# Fitting a nanobody to a YqaJ recombinase domain

The target, a YqaJ viral recombinase domain-containing protein from 16SrI, poses a mixed chemical problem. Phenylalanine rings lie beside loops rich in asparagine and other polar residues, so a binder must cover greasy surface while compensating the polar groups it takes out of water.

Target sequence: MFSASLDGYNEKTNTLLEIKCPYVDENNNISSTWNGFFSHQEVPLNYGAQVQCQLYCSQAQFAYFLVYFRDTNYHLVRIYQDNNFINQMITDSKKYLELLHNAKQKLF

Starting nanobody: QVQLVESGGALVQPGGSLRLSCAASGFTDPPTWARWYRQAPGKEREWVAGMSVASGIKSYEDSVKGRFTISRDDARNTVYLQMNSLKPEDTAVYYCNVESLRNYWGQGTQVTVSS

Predicted structure:
Amino acid sequence: MFSASLDGYNEKTNTLLEIKCPYVDENNNISSTWNGFFSHQEVPLNYGAQVQCQLYCSQAQFAYFLVYFRDTNYHLVRIYQDNNFINQMITDSKKYLELLHNAKQKLF
Amino acid sequence: QVQLVESGGALVQPGGSLRLSCAASGFTDPPTWARWYRQAPGKEREWVAGMSVASGIKSYEDSVKGRFTISRDDARNTVYLQMNSLKPEDTAVYYCNVESLRNYWGQGTQVTVSS
């Protein structure tokens, strides 16, 4: 389970807001985990997974993913629920719980 | 309407340097992203470097980090790629990409690193 950073839920629009303020070094360089965001506005995998969990649990229509870089400059991306990712997450969770159950029985 | 023109591609020896330019014109909406891609023969186009236009924050593909620098001259609406310590594997056609409401691409400029 990924930990959630919930920055807001708007009941009127049924939408989520997620805000990130990534560290930027003194030379205006950012971690390579953001390469996909700079190449084609892909949300980093770990944050994307967090938002998918939030969307699934809240049943919001989508999330605004807002990235602040140092000051007032920002980029906004909309993240919609990814049914393939969610279904895989559910499947993996069930498989993992089954493996834990089997392992506990074998330890006795 | 929107036009991106790359220049500066050349034949250069390993360890050499080149500076690519991408002159942009015809934008009706402000650019948000400036990027460089490259495509070697027989390979898929790959992202090399990107820059948030508003913030100036930059990101690089791991293989070029520390050797390449993306920059932008706001007054001339021109994006640059400074390439240092060039290697034969940097040989490719380099493409400028600028995003506003849509993605725009230049025609490409050939960089060849060979002895």

Numbering runs sequentially along each chain and follows no antibody scheme. Every structure here, and every gain, loss or tie, is computed rather than measured.

Initially, the binder's Trp33, Trp47, Ile57 and Ser59 surround the target's helical Phe38, while its Arg35 and Tyr37 hydrogen-bond to the nearby target backbone. Each mutant is compared with the reference, the best design so far.

## 1. Tryptophan 33 to methionine, isoleucine 57 to valine

With these swaps, the complex is predicted to be about as stable as before. In CDR1, Met33 keeps the target's Phe37 and Phe38 but loses its Gln41 and His75. In CDR2, Val57 gives up target Asn28, and Ser55 leaves target Asn73. The retained hydrophobic contacts may matter most. The starting design remains the reference.

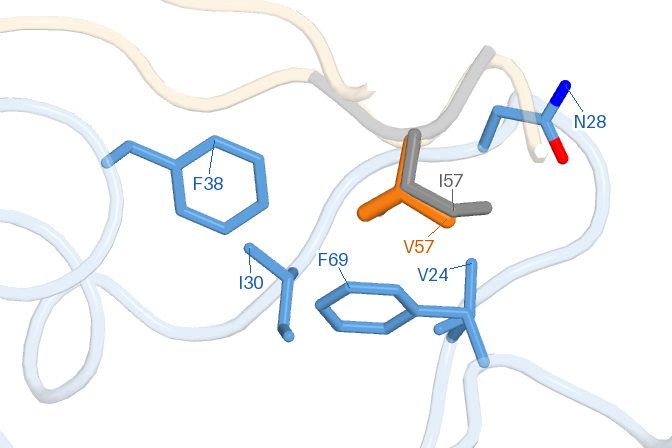
Isoleucine 57 (gray) to valine (orange), with target Val24, Asn28, Ile30, Phe38 and Phe69 in blue. Here and below, any dashes link polar atoms that lie close in one sampled model; a bond that most other predictions lack is treated as absent in the text.

## 2. Serine 52 to leucine

Compared with the reference, the binder carrying Leu52 shows a predicted gain in affinity. This CDR2 position trades a hydrogen bond to target His75 for packing against target Phe38 and Phe69, and covering those rings plausibly repays the lost bond. The binder's Lys58 also settles against target Asn28, while its Ser55 leaves target Asn73. The swap is carried forward.

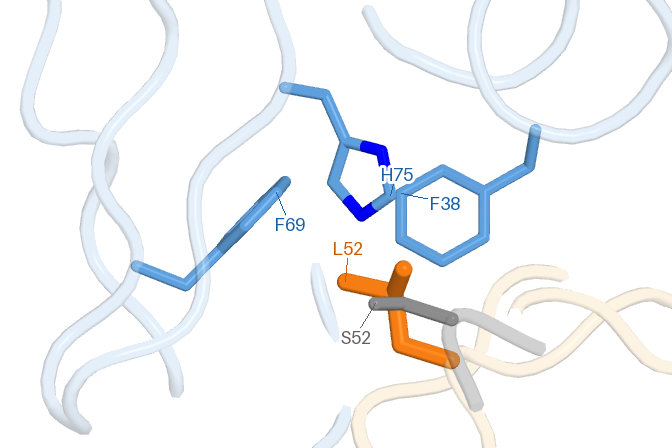
Serine 52 to leucine, with target Phe38, Phe69 and His75.

## 3. Isoleucine 57 to phenylalanine, serine 59 to leucine

For this pair, the computed verdict is strongly unfavorable. In the reference, Ile57 nestles among target Val24, Ile30, Phe38 and Phe69, and Ser59 hydrogen-bonds to target Asn35. The mutant cannot be placed reliably, so crowding by the larger side chains is only an inference.

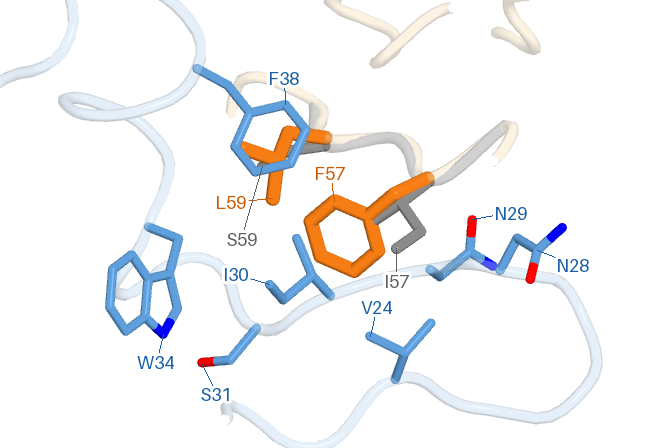
Isoleucine 57 to phenylalanine and serine 59 to leucine, overlaid on the earlier pose near target Val24, Ile30, Trp34 and Phe38.

## 4. Glycine 50 to leucine

The predicted change in binding with Leu50 is a large decrease. The binder's Gly50, in CDR2, only grazes target Phe38, and no dependable arrangement emerges for the mutant. Glycine may suit this spot because there is little room for a side chain.

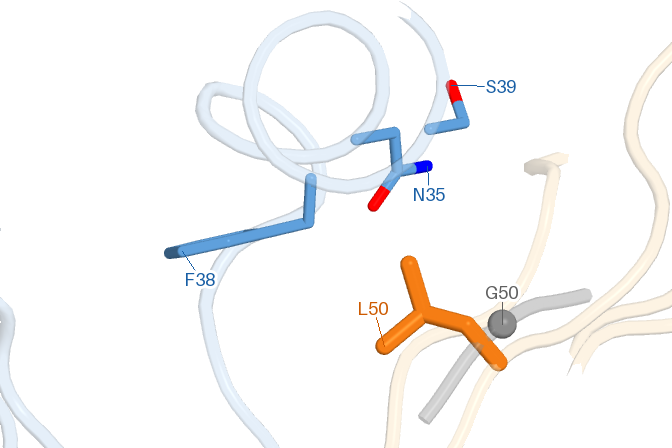
Glycine 50 to leucine, with target Asn35, Phe38 and Ser39.

## 5. Threonine 32 to tyrosine, glycine 50 to proline

The binder bearing both swaps is expected to stick less well than the reference. Thr32, in CDR1, lightly brushes target His75, as Gly50 does target Phe38, and the new contacts are uncertain. Proline could distort the binder's backbone, but its effect cannot be separated from the tyrosine's.

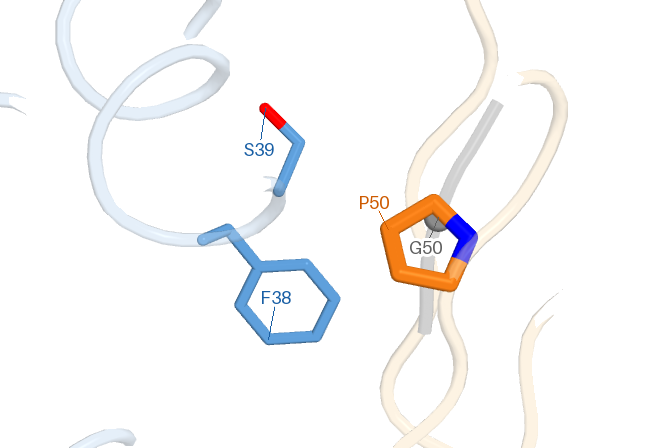
Glycine 50 to proline, with target Phe38 and Ser39.

## 6. Isoleucine 57 to methionine, glutamate 99 to arginine

This mutant's modelled grip loosens greatly, and its position on the target is unresolved. Methionine replaces a compact, branched side chain in the hydrophobic patch, while arginine reverses the charge of a CDR3 residue that hydrogen-bonds to target Gln41. Either swap could be responsible.

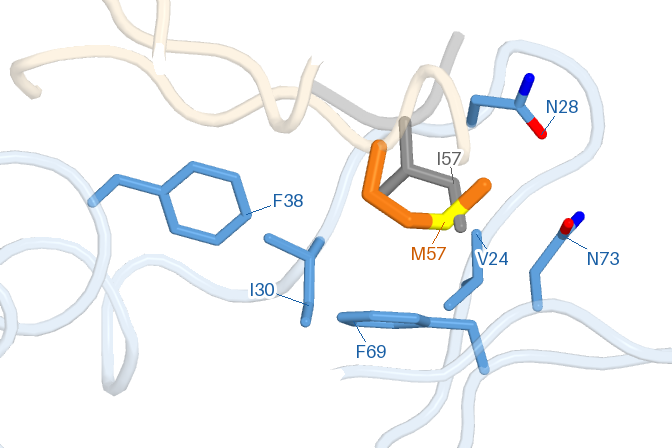
Isoleucine 57 to methionine, with target Val24, Ile30, Phe38 and Phe69.

## 7. Tryptophan 33 to aspartate, leucine 52 to proline

If the binder takes these swaps, the complex is predicted to be far less stable. In the reference, Trp33 covers target Phe37 and Phe38, and Leu52 meets target Phe38 and Phe69. No trustworthy structure results, but a carboxylate should suit these rings poorly, and proline may bend CDR2.

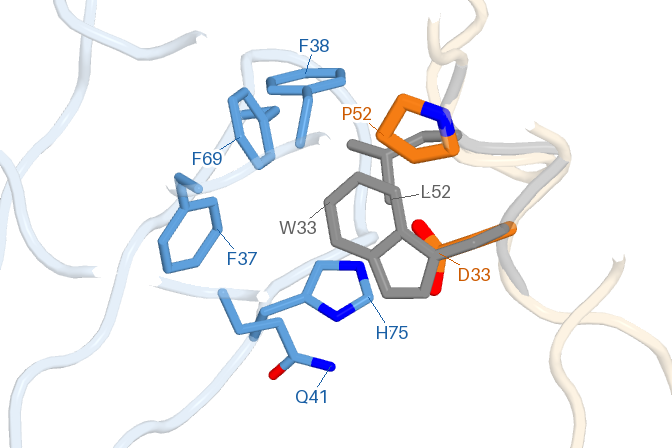
Tryptophan 33 to aspartate and leucine 52 to proline, overlaid on the earlier pose near target Phe37, Phe38, Phe69 and His75.

## 8. Tryptophan 33 to methionine, glycine 56 to leucine

Against the reference, this mutant shows a large computed loss of affinity and no clear way of docking. It gives up the indole that rests on target Phe37 and Phe38, and a CDR2 glycine that skims target Asn28. Because mutant 1 tolerates Met33, suspicion falls on Leu56, perhaps through loop strain, although the backgrounds differ.

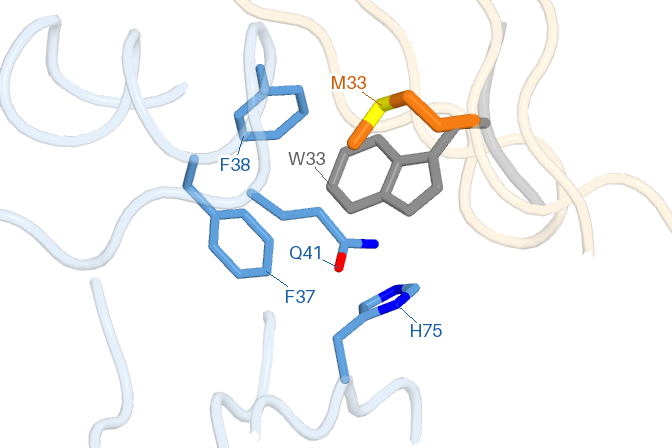
Tryptophan 33 to methionine, with target Phe37, Phe38, Gln41 and His75.

## 9. Isoleucine 57 to valine, serine 59 to alanine

The predicted verdict on these swaps is favorable. Val57 retains target Val24, Ile30, Phe38 and Phe69. Ala59 stays against target Phe38 but forfeits the hydrogen bond to target Asn35, and the binder's Ser55 now reaches target Asp71. Smaller side chains may let CDR2 seat better, though neither swap can be credited alone. Both enter the reference.

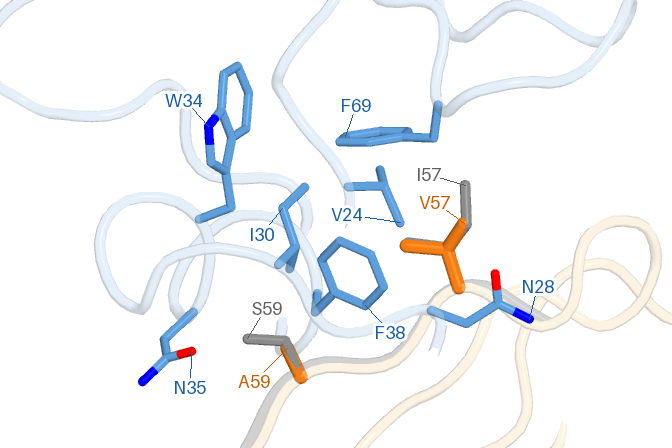
Isoleucine 57 to valine and serine 59 to alanine, with target Val24, Ile30, Asn35, Phe38 and Phe69.

## 10. Alanine 54 to tyrosine

With Tyr54, the computed change in binding is essentially none. Like the alanine, this CDR2 ring makes only glancing contact with target Asp71 and Asn73, so its bulk apparently goes unused. The reference keeps alanine.

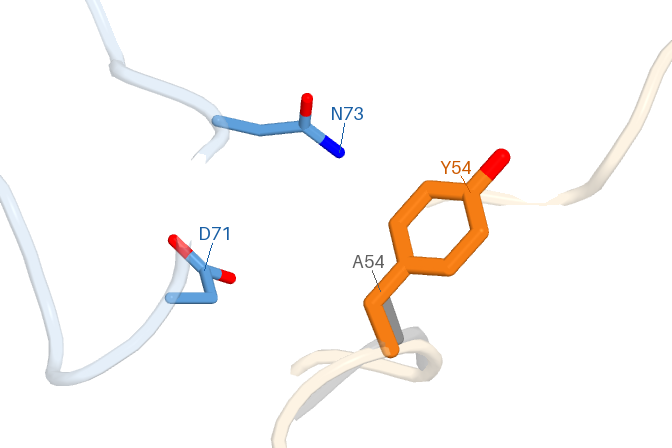
Alanine 54 to tyrosine, with target Asp71 and Asn73.

## 11. Lysine 58 to tyrosine

The binder bearing Tyr58 is predicted to stick about as well as the reference. Either residue rests against target Asn28 and pairs backbone to backbone with target Asn28 and Ile30. Such bonds need no particular side chain, which probably explains the tolerance. The binder's Ser55 slips off target Asp71, and the swap is not retained.

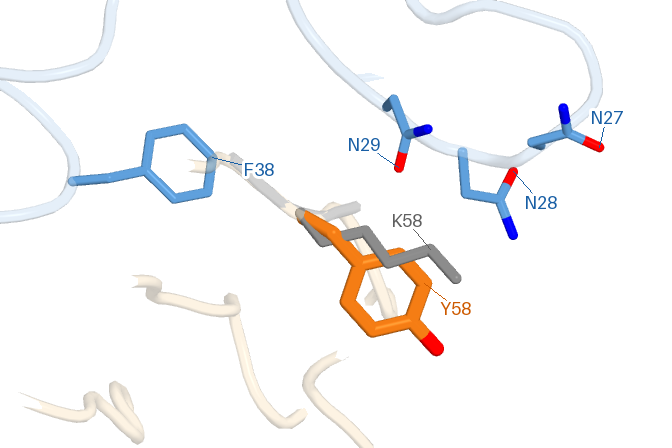
Lysine 58 to tyrosine, with target Asn27, Asn28, Asn29 and Phe38.

## 12. Glycine 50 to tryptophan, glutamate 99 to histidine

The modelled grip of this mutant loosens sharply, leaving no credible bound structure. In the reference, Glu99 now scarcely reaches target Gln41, and Gly50 just meets target Phe38. Given mutant 4, the bulky indole is the likelier cause, though histidine may contribute.

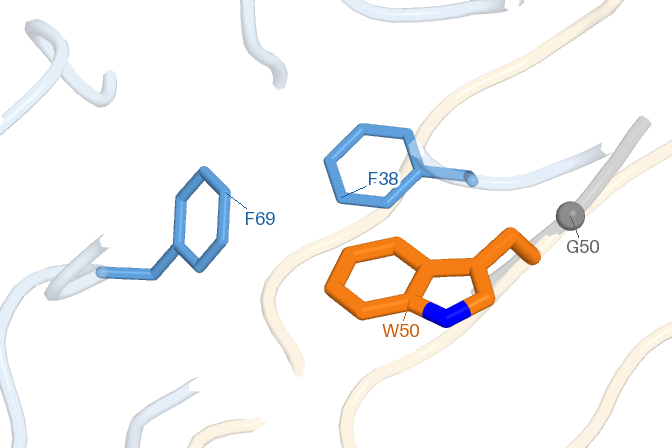
Glycine 50 to tryptophan, with target Phe38 and Phe69.

## 13. Glycine 50 to leucine

Should the present reference acquire Leu50, the complex is expected to be much less stable. As in mutant 4, glycine's slight contact with target Phe38 gives way to an uncertain placement. Trimming binder positions 57 and 59 seems to have opened no room here.

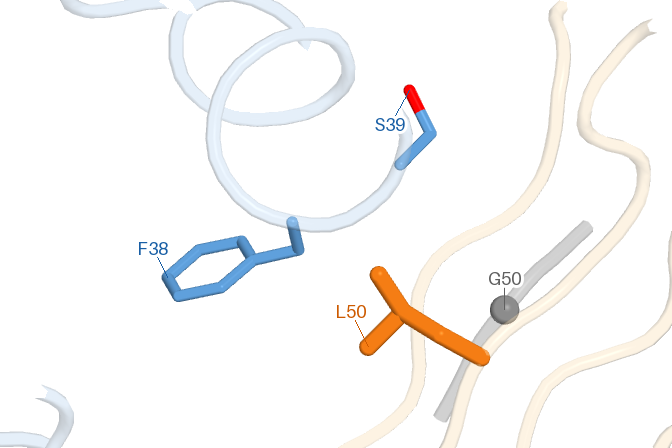
Glycine 50 to leucine, with target Phe38 and Ser39.

## 14. Alanine 54 to tyrosine, serine 55 to asparagine

Relative to the reference, the binder carrying this pair gains predicted affinity. Where Ser55 merely leans on target Asp71, Asn55 also hydrogen-bonds to it and to the backbone of target Phe69, while its own backbone bonds to target Arg70. Tyr54 now lies against target Asp71 and Asn73 and hydrogen-bonds to target His75.

Elsewhere in the binder, Lys58 gains a bond to the backbone of target Asn27, Val57 leaves target Phe69, and Leu52 loses a contact it has in the reference with target His75. Since Tyr54 alone is neutral, the gain appears to require Asn55, whose amide may anchor the loop and bring the ring into play. Both swaps are kept.

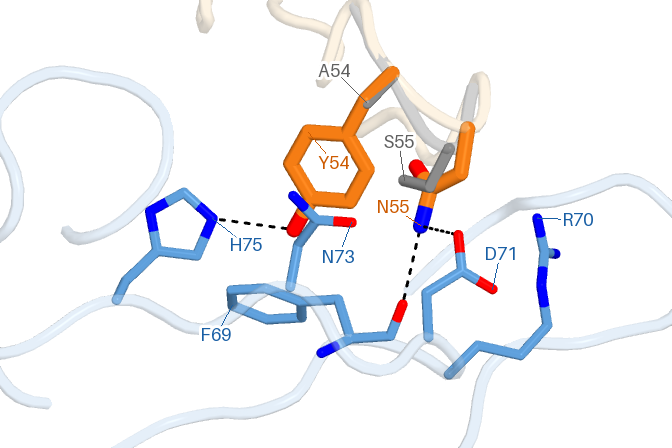
Alanine 54 to tyrosine and serine 55 to asparagine, with target Phe69, Arg70, Asp71, Asn73 and His75.

## 15. Glycine 50 to aspartate

For Asp50, the computed verdict is strongly unfavorable. The mutant's contacts cannot be read with confidence, but a carboxylate beside target Phe38 would probably be both cramped and poorly hydrated. Since leucine also fares badly, size is the simpler common explanation.

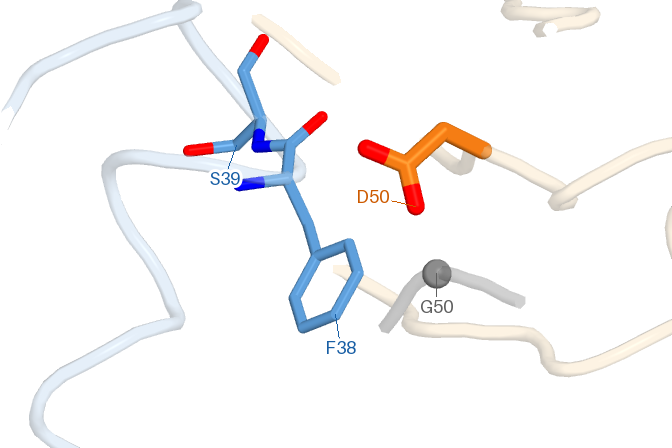
Glycine 50 to aspartate, with target Phe38 and Ser39.

## 16. Methionine 51 to isoleucine

Predicted binding with Ile51 is essentially unchanged. Both side chains at this CDR2 position hardly engage target Phe38. The binder's Lys58 loses its bond to target Asn27 without evident cost, and the reference stands.

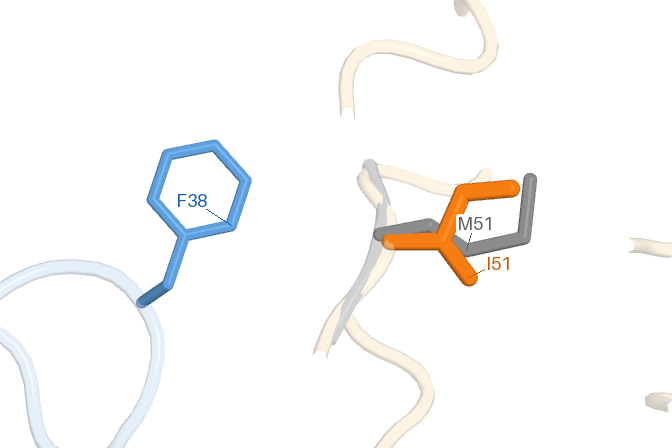
Methionine 51 to isoleucine, with target Phe38.

## The resulting design and what the target wants

The best design overall is mutant 14, which differs from the start by Leu52, Tyr54, Asn55, Val57 and Ala59, all in CDR2. It is predicted to bind far better than the starting nanobody, with moderate confidence in the modelled interface.

Final sequence: QVQLVESGGALVQPGGSLRLSCAASGFTDPPTWARWYRQAPGKEREWVAGMLVYNGVKAYEDSVKGRFTISRDDARNTVYLQMNSLKPEDTAVYYCNVESLRNYWGQGTQVTVSS

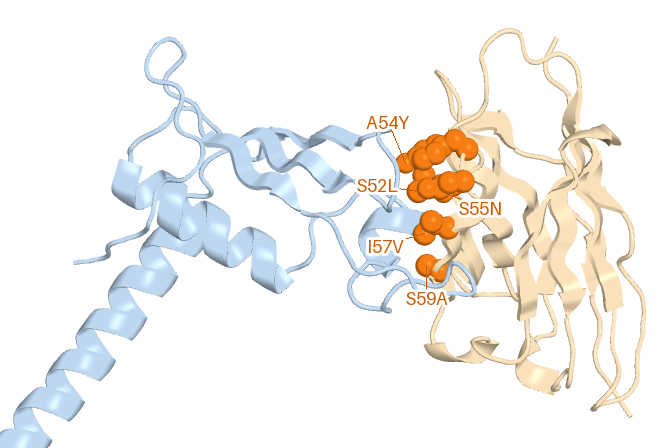
The whole final complex, with the target pale blue, the binder pale orange and the side chains that differ from the start as orange spheres.

The predictions favor a close hydrophobic collar around target Phe38, made of the binder's aromatic Trp33 and Trp47, aliphatic Leu52, compact Val57 and small Ala59. Around it they favor matched polar groups. The binder's Asn55, accompanied by Tyr54, engages the target from Phe69 to His75, and its Arg35 and Tyr37, never varied here, bond to the helix backbone. Binder positions 58 and 60 hydrogen-bond through their main chains, and positions 51 and 58 each tolerate the substitute tried.

Above all, the predictions favor keeping the binder's Gly50, since every mutant that replaces it fares worse despite its slight contact. On the weaker evidence of paired swaps, they also discourage bulk at binder positions 56, 57 and 59, aspartate at 33, proline at 52, and arginine at 99.